Designing a nanobody against a HopJ type III effector protein

The site on this bacterial HopJ type III effector protein posed a mixed chemical problem. Its largely helical surface set phenylalanines beside charged side chains and polar loops, so a binder had to cover nonpolar groups while compensating any polar group that it cut off from water. All structures and outcomes here were computed rather than measured, and real binding may differ from these predictions.

Target sequence: MQALKDGKADFEDTMAVISENYSFTPCSFRNGSGDLMVSNAVGQNEGSLKIFSFAHLNRLDKELTLQCFGRFYQDVLDTPDAKNHKNIRSFMISGWDGIKFSSRALQLK

Starting nanobody (VHH): QVQLQESGGGLVQPGGSLRLSCAASGDVFRINSVGWYRQSPGKQRELVATIKRDGSTYHVYSVKGRFTISRENAKNAWYLQMNSLKPEDTGVYYCHANLGPDVDSWGQGTQVTVSS

In silico complex, binder last:
Amino acid sequence: MQALKDGKADFEDTMAVISENYSFTPCSFRNGSGDLMVSNAVGQNEGSLKIFSFAHLNRLDKELTLQCFGRFYQDVLDTPDAKNHKNIRSFMISGWDGIKFSSRALQLK
Amino acid sequence: QVQLQESGGGLVQPGGSLRLSCAASGDVFRINSVGWYRQSPGKQRELVATIKRDGSTYHVYSVKGRFTISRENAKNAWYLQMNSLKPEDTGVYYCHANLGPDVDSWGQGTQVTVSS
């Protein structure tokens, strides 16, 4: 929400908003389906976990959620055949339908 | 791939100042941003300030005007100048380097204690 208000949000701005407003408890989550499915174990890929959890709690749609990754989303758009940033790439395809959390990672302070 | 070492913590009276240093080694060209975080007893680690590769900075409201994050490119070092320290600033301060949304590195922390 705050990232959209500023119009200049980057990844670090999203992390600042989350850190300032939420307490964090790591959990596992799944992203996508089939060949694109990313299984994220507890303690893995915590940047993506925080962003997806934040966006879920604030009811952000697919595109706004992707914007929370800042420049890393643009890097994915610029490199469609690359194999990095798998959580961004999977979410671009499956959106919220492919996301399943094992528990709640963020609690409002 | 990136190792961080903090220094400069200590005991200081309210109103005093400290300068924390963070030295990076290893694959330092991959660092996209550096941040300082702190953890008070019984609380979770929280953001204090960040500086991006392009030099732009962010400071959380509670430290804005008192703390300043900076970078020395020649030394692969980052600093947190902490002025007008308050007892609420007490905690372990961690240097954090971000290399990607799911790739980061943390220092071991340096203790800052603000007490009369």
């Amino acid at each position: 929400m705050q990232a959209l208000k500023d119009g200049k949000a980057d990844f670090e701005d999203t992390m600042a908003v989350i850190s300032e407003n939420y307490s964090f408890t790591p959990c596992s989550f799944r992203n996508g389906s089939g060949d694109l499915m990313v299984s994220n174990a507890v303690g893995q890929n915590e940047g993506s976990l925080k962003i997806f959890s934040f966006a879920h709690l604030n009811r952000l749609d697919k595109e706004l959620t992707l914007q929370c990754f800042g420049r890393f989303y643009q890097d994915v758009l610029d490199t469609p055949d690359a194999k990095n940033h798998k959580n961004i790439r999977s979410f671009m395809i499956s959106g919220w339908d492919g996301i399943k959390f094992s528990s709640r990672a963020l609690q409002l302070k | 791939q990136v190792q961080l070492q903090e220094s400069g913590g200590g005991l200081v009276q309210p109103g005093g100042s400290l300068r924390l240093s963070c030295a990076a080694s290893g694959d330092v060209f991959r660092i996209n941003s550096v941040g300082w975080y702190r953890q008070s007893p019984g609380k979770q680690r929280e953001l204090v300030a960040t500086i991006k590769r392009d030099g732009s900075t962010y400071h959380v409201y509670s430290v804005k005007g008192r703390f300043t994050i900076s970078r020395e490119n020649a030394k692969n070092a980052w600093y947190l100048q902490m002025n007008s320290l308050k007892p609420e600033d007490t905690g372990v301060y961690y240097c954090h380097a971000n290399l990607g949304p799911d790739v980061d590195s943390w220092g071991q922390g340096t203790q800052v204690t603000v007490s009369s």

Numbering runs sequentially along each chain and follows no antibody scheme. In each round, a script made one substitution in the parent, meaning the best binder so far, and the variant was compared with that parent.

1. Y58W, in CDR2, improved predicted binding and was carried forward. The tyrosine had rested against target A16 and E20 and hydrogen-bonded to E20, whereas the tryptophan lay against A16 without that bond. Its broader nonpolar face may have suited this helix better, since an exposed hydrogen bond often gains little over bonding to water.

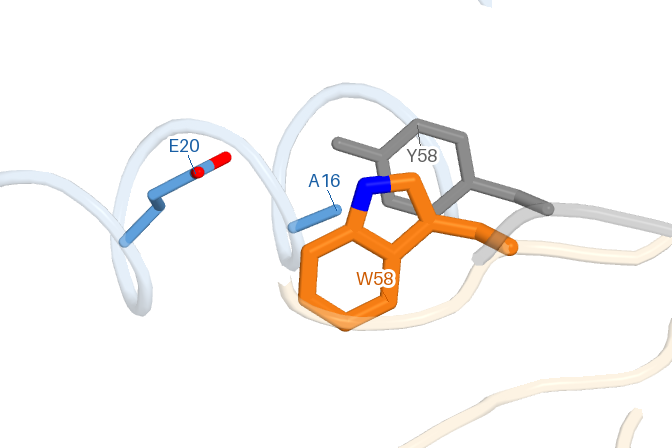
Y58W beside target A16 and E20, with the old side chain gray, the new one orange and target residues blue. These views use one predicted model apiece and draw its polar contacts as dashes; only those that persist from model to model count as bonds in the text.

2. N32Y, in CDR1, was far inferior by the score and was discarded. The parent's asparagine touched target F72 and was linked to target R71 by a backbone hydrogen bond. The variant could not be placed reliably on the target, so poor accommodation of the rigid ring was only a possible explanation.

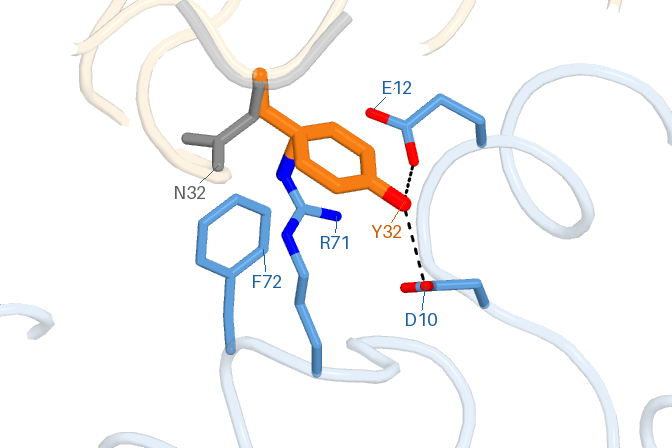
N32Y with target D10, E12, R71 and F72.

3. D104S, in CDR3, was superior by the score and became the parent. Neither residue made lasting contact with the target, and the salt bridge from binder K52 to target D10 disappeared. Removing a negative charge might have helped against a site rich in acidic residues, but the contacts did not explain the gain.

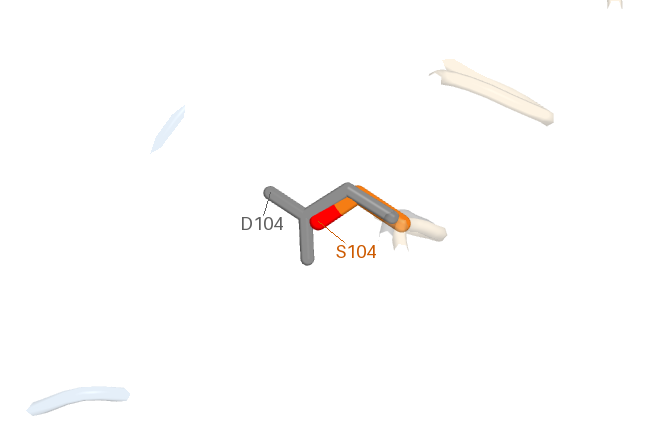
D104S, with no target residue near enough to be drawn.

4. D102Y, in CDR3, greatly reduced predicted binding, and the parent stood. The aspartate had nestled against target N45 and S48, hydrogen-bonding to the backbone of target G47 and S48 and the side chains of S48 and N87. Such a cluster of donors suits a small carboxylate. Tyrosine probably could not reproduce that fit, and no dependable binding arrangement emerged.

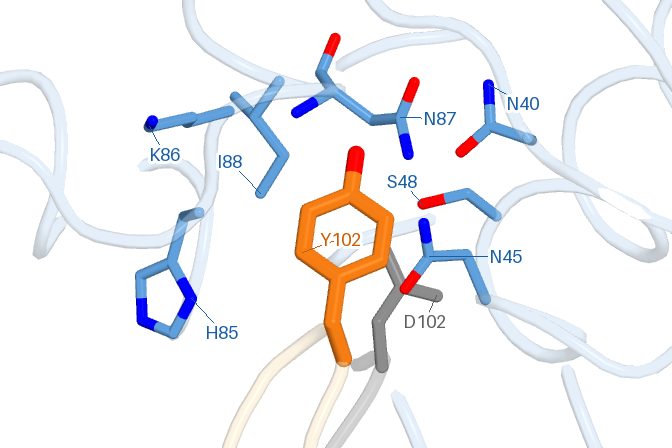
D102Y laid onto the parent's pose, near target N45, S48, H85 and N87.

5. W58Y restored the original CDR2 residue and was far inferior by the score. Both rings contacted target A16 and E20, and tyrosine recovered its hydrogen bond to E20. In the binder's framework, Q44 gained contact with target S23, E46 formed a salt bridge with target K109, and L47 moved its packing from target S19 to A16. The added contacts did not account for so large a loss. Tryptophan was retained.

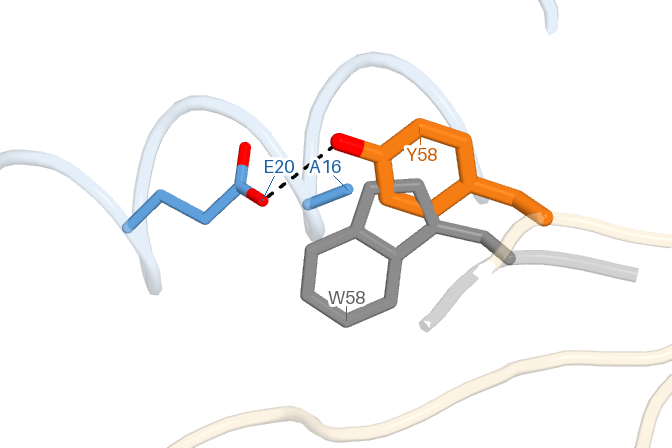
W58Y beside target A16 and E20.

6. With G100N, in CDR3, predicted binding was essentially unchanged. Glycine had only grazed target F72 and H85, while asparagine packed against both. Binder N32 exchanged packing on target R71 for a backbone hydrogen bond, and the framework contacts shifted a little. Filling this space with an amide apparently offered no net benefit, so glycine stayed.

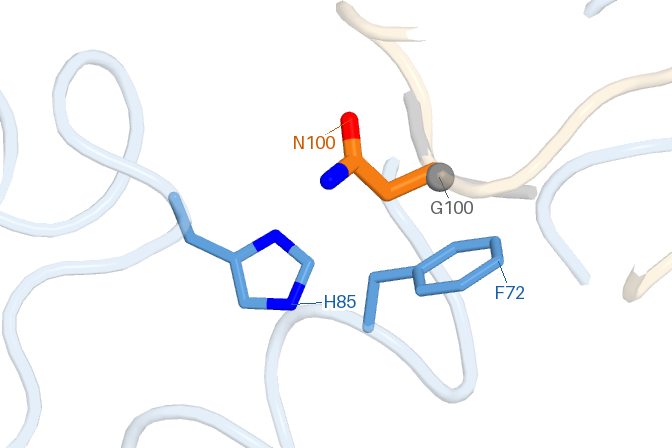
G100N beside target F72 and H85.

7. L99N, also in CDR3, was about level with the parent by the score and was not kept. Leucine had skimmed target F72, and asparagine only brushed F72 and H85, suggesting that this side chain contributed little. Binder K52 regained its salt bridge to target D10 and binder N32 hydrogen-bonded to target R71, without evident advantage.

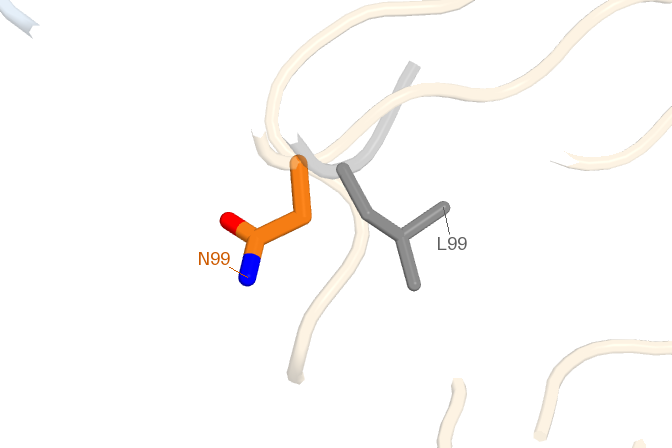
L99N, with no target residue close enough to be shown.

8. Predicted binding was improved by N98L, in CDR3, which joined the parent. Asparagine had touched only target F11, whereas leucine reached E12 and F72 as well. A nonpolar side chain plausibly matched the phenylalanines better than an amide did. Elsewhere, binder N32 gained a hydrogen bond to target R71, while binder P101 lost its backbone bond to target G47.

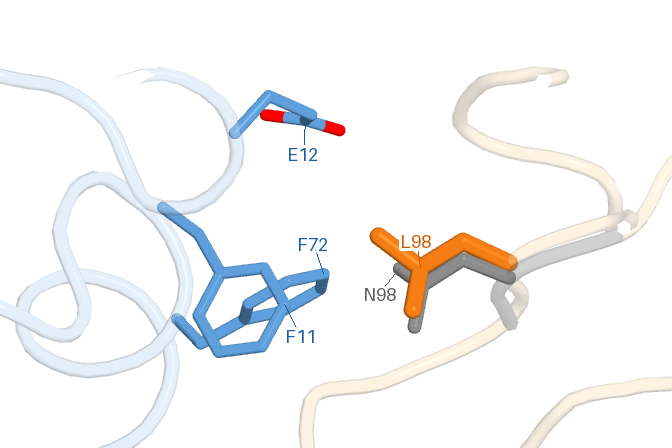
N98L among target F11, E12 and F72.

9. D102E was far inferior by the score, and aspartate remained. Glutamate still touched target N45 and hydrogen-bonded to target S48, and it also engaged N87, but the bonds to the backbone of target G47 and S48 were gone. Because the charge was conserved, geometry was the likely cause: an extra methylene can carry a carboxylate out of line with backbone amides.

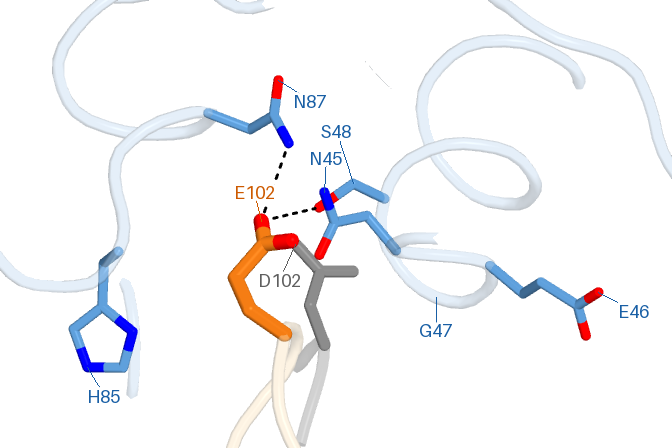
D102E with target N45, G47, S48 and N87.

10. D102S sharply reduced predicted binding and was dropped. Where aspartate had bonded to target G47 and S48, the serine variant yielded no trustworthy complex. Serine is small, so crowding was an unlikely cause. More probably, its neutral hydroxyl lacked the reach and charge that this polar pocket required.

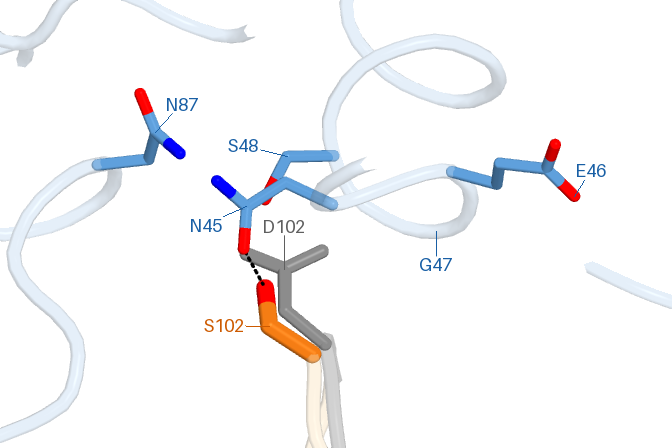
D102S with target N45, E46, G47, S48 and N87.

11. P101L, in CDR3, proved far inferior by the score, so proline was kept. Leucine preserved proline's contacts with target F11, F69, F72 and H85 and added I88. However, binder N32 lost touch with target F72, and binder L98 with target E12. Proline's compact ring may have both fitted the aromatic cluster and held the loop in shape next to binder D102.

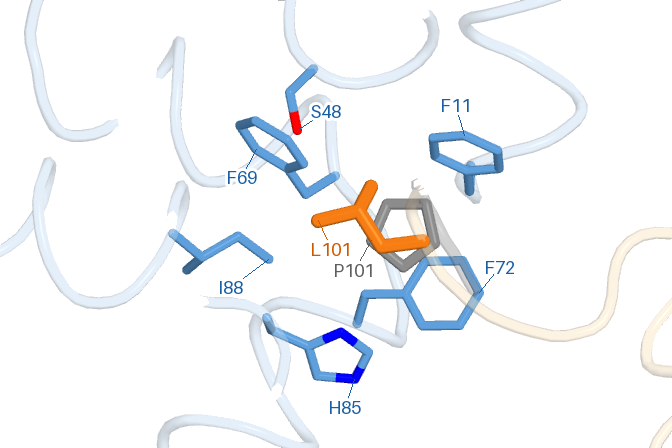
P101L among target F11, F69, F72, H85 and I88.

12. W58M left predicted binding about the same, and the parent was retained. Methionine kept the contact with target A16 but not with E20. Nearby, binder T50 came against target E12 as binder S33 and L98 lost their packing there. An aromatic ring thus seemed unnecessary at position 58, provided that a suitable nonpolar side chain covered target A16.

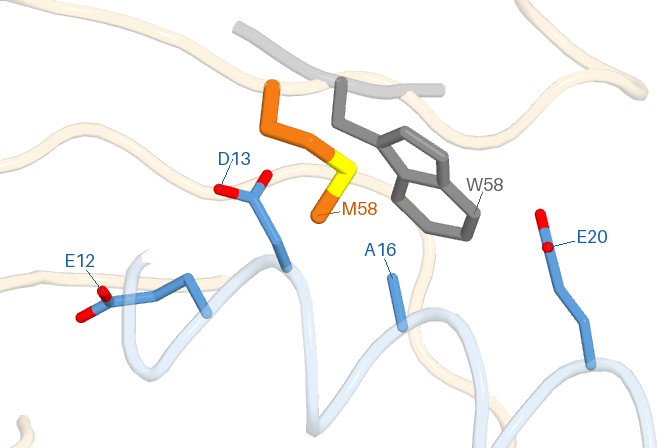
W58M with target E12, D13, A16 and E20.

13. G100D made no clear difference to the score and was not adopted. Like asparagine, aspartate leaned on target F72 and H85, which glycine scarcely reached. Binder P101 regained its backbone hydrogen bond with target G47, but binder N32 lost its hydrogen bond and packing with target R71, and binder K52 approached that arginine's like charge. These changes may have cancelled out.

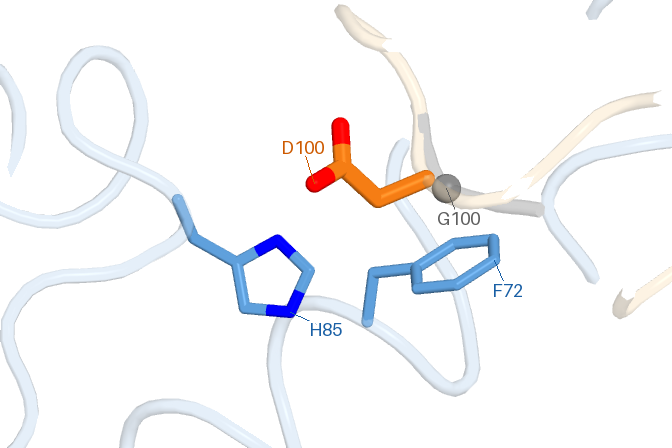
G100D beside target F72 and H85.

14. W58Y, now tried in the parent carrying L98, again reduced predicted binding greatly and was rejected. Tyrosine touched target A16 and E20, as tryptophan did, and added its hydrogen bond to E20, with no changes elsewhere. Taken with the methionine result, this suggested a preference for a more hydrophobic side chain, although the size of the penalty remained unexplained.

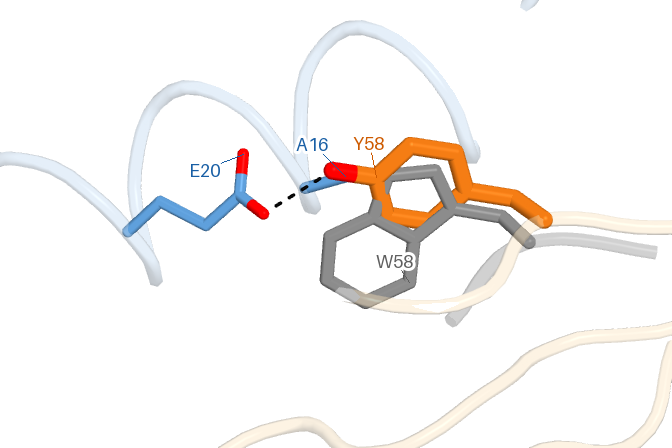
W58Y with target A16 and E20.

15. After N32R, predicted binding was roughly unchanged, and asparagine stayed. Arginine kept the packing against target R71 and F72 and formed a salt bridge with target D75, but it gave up the hydrogen bond to R71 and put a positive charge beside it. Attraction and repulsion may have balanced. Since this long, flexible residue was tolerated, tyrosine's earlier difficulty probably involved shape more than size.

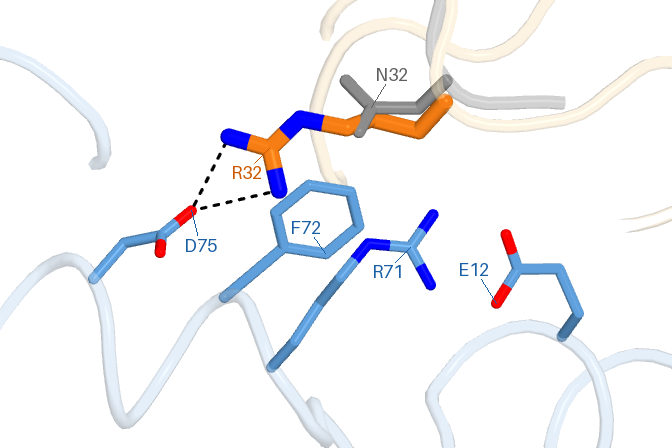
N32R with target E12, R71, F72 and D75.

16. D102Y, repeated in the current parent, was once more far inferior by the score and was set aside. It removed the carboxylate that bonded to target G47 and S48, and again no reliable placement was found. The leucine gained at binder position 98 evidently could not make up for that loss.

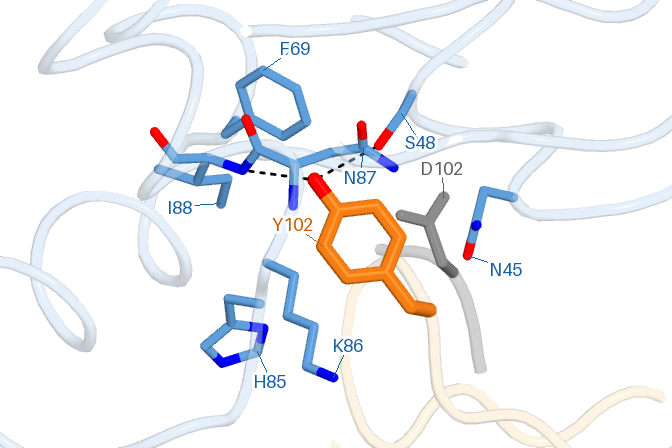
D102Y near target N45, S48, F69, H85 and N87.

17. K52H, in CDR2, strongly reduced predicted binding, leaving the parent in place. Lysine had formed a salt bridge with target D10 and lain against target E12. With histidine the binder shifted, and the new side chain hydrogen-bonded to target K50 instead. Binder S33 lost its hold on target E12, and binder N32 its packing on target R71. The shorter, mostly neutral histidine probably could not secure this acidic patch.

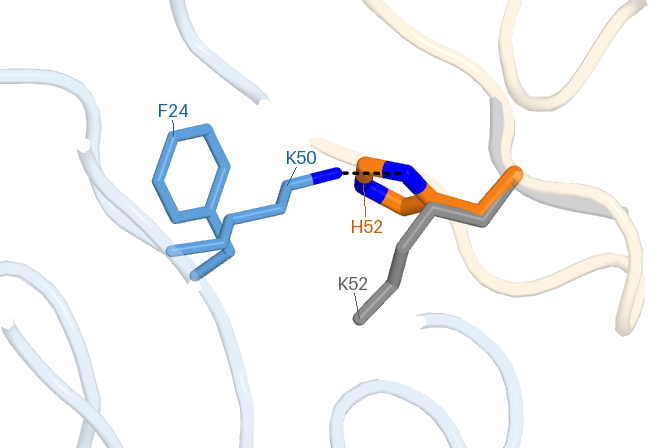
K52H with target F24 and K50, showing the parent laid onto the new pose.

18. G100T was superior by the score and was carried forward. Threonine settled against target H85, where glycine had made only glancing contact. Binder P101 regained its backbone bond to target G47, but this and the other surrounding changes had also accompanied G100D without benefit. Threonine's branched side chain may have steadied the loop in a way that asparagine and aspartate did not.

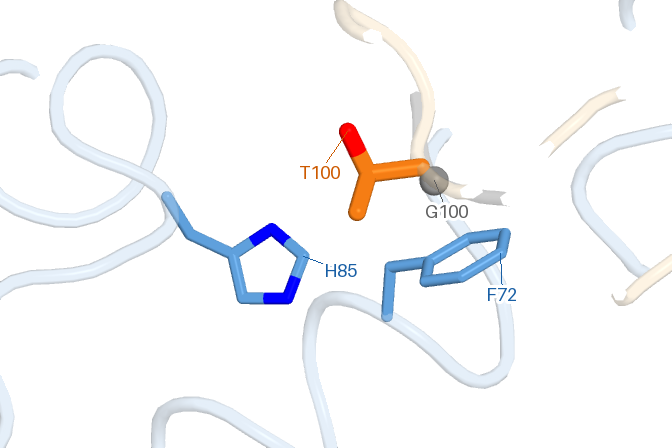
G100T beside target F72 and H85.

The best design combined Y58W/N98L/G100T/D104S. It was far superior to the starting nanobody by the score, and its interface was predicted with confidence.

Final sequence: QVQLQESGGGLVQPGGSLRLSCAASGDVFRINSVGWYRQSPGKQRELVATIKRDGSTWHVYSVKGRFTISRENAKNAWYLQMNSLKPEDTGVYYCHALLTPDVSSWGQGTQVTVSS

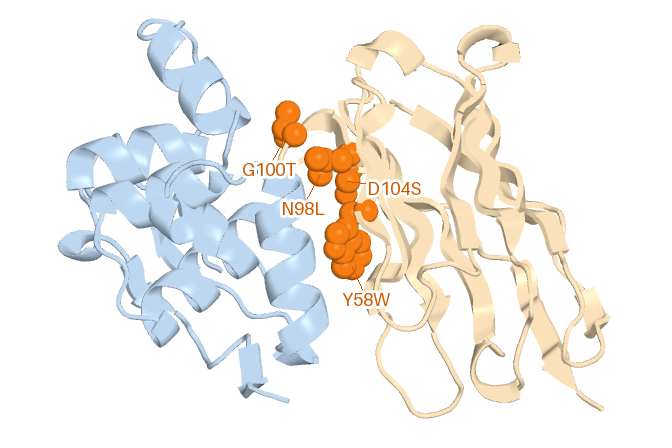
The whole final complex, with the target pale blue, the binder pale orange and the side chains of Y58W/N98L/G100T/D104S as orange spheres.

The predictions favored a CDR3 that met both the polar and the aromatic parts of the site. Binder position 102 called for aspartate, whose short carboxylate bonded to target S48 and N87. Proline at binder position 101 and leucine at 98 covered the target's phenylalanines, and threonine was preferred at 100, against target H85. Serine was favored over aspartate at binder position 104, for reasons the contacts left open.

In CDR2, the predictions favored lysine at 52, facing target D10 and E12, and a hydrophobic residue at 58, either tryptophan or methionine, over target A16. CDR1 position 32 accepted asparagine or arginine. Binder S33, Q44 and L47 also supported the modelled interface but were never varied. The choices to avoid in the binder, by these predictions, were tyrosine at 32 or 58, histidine at 52, leucine at 101, and tyrosine, serine or even glutamate at 102.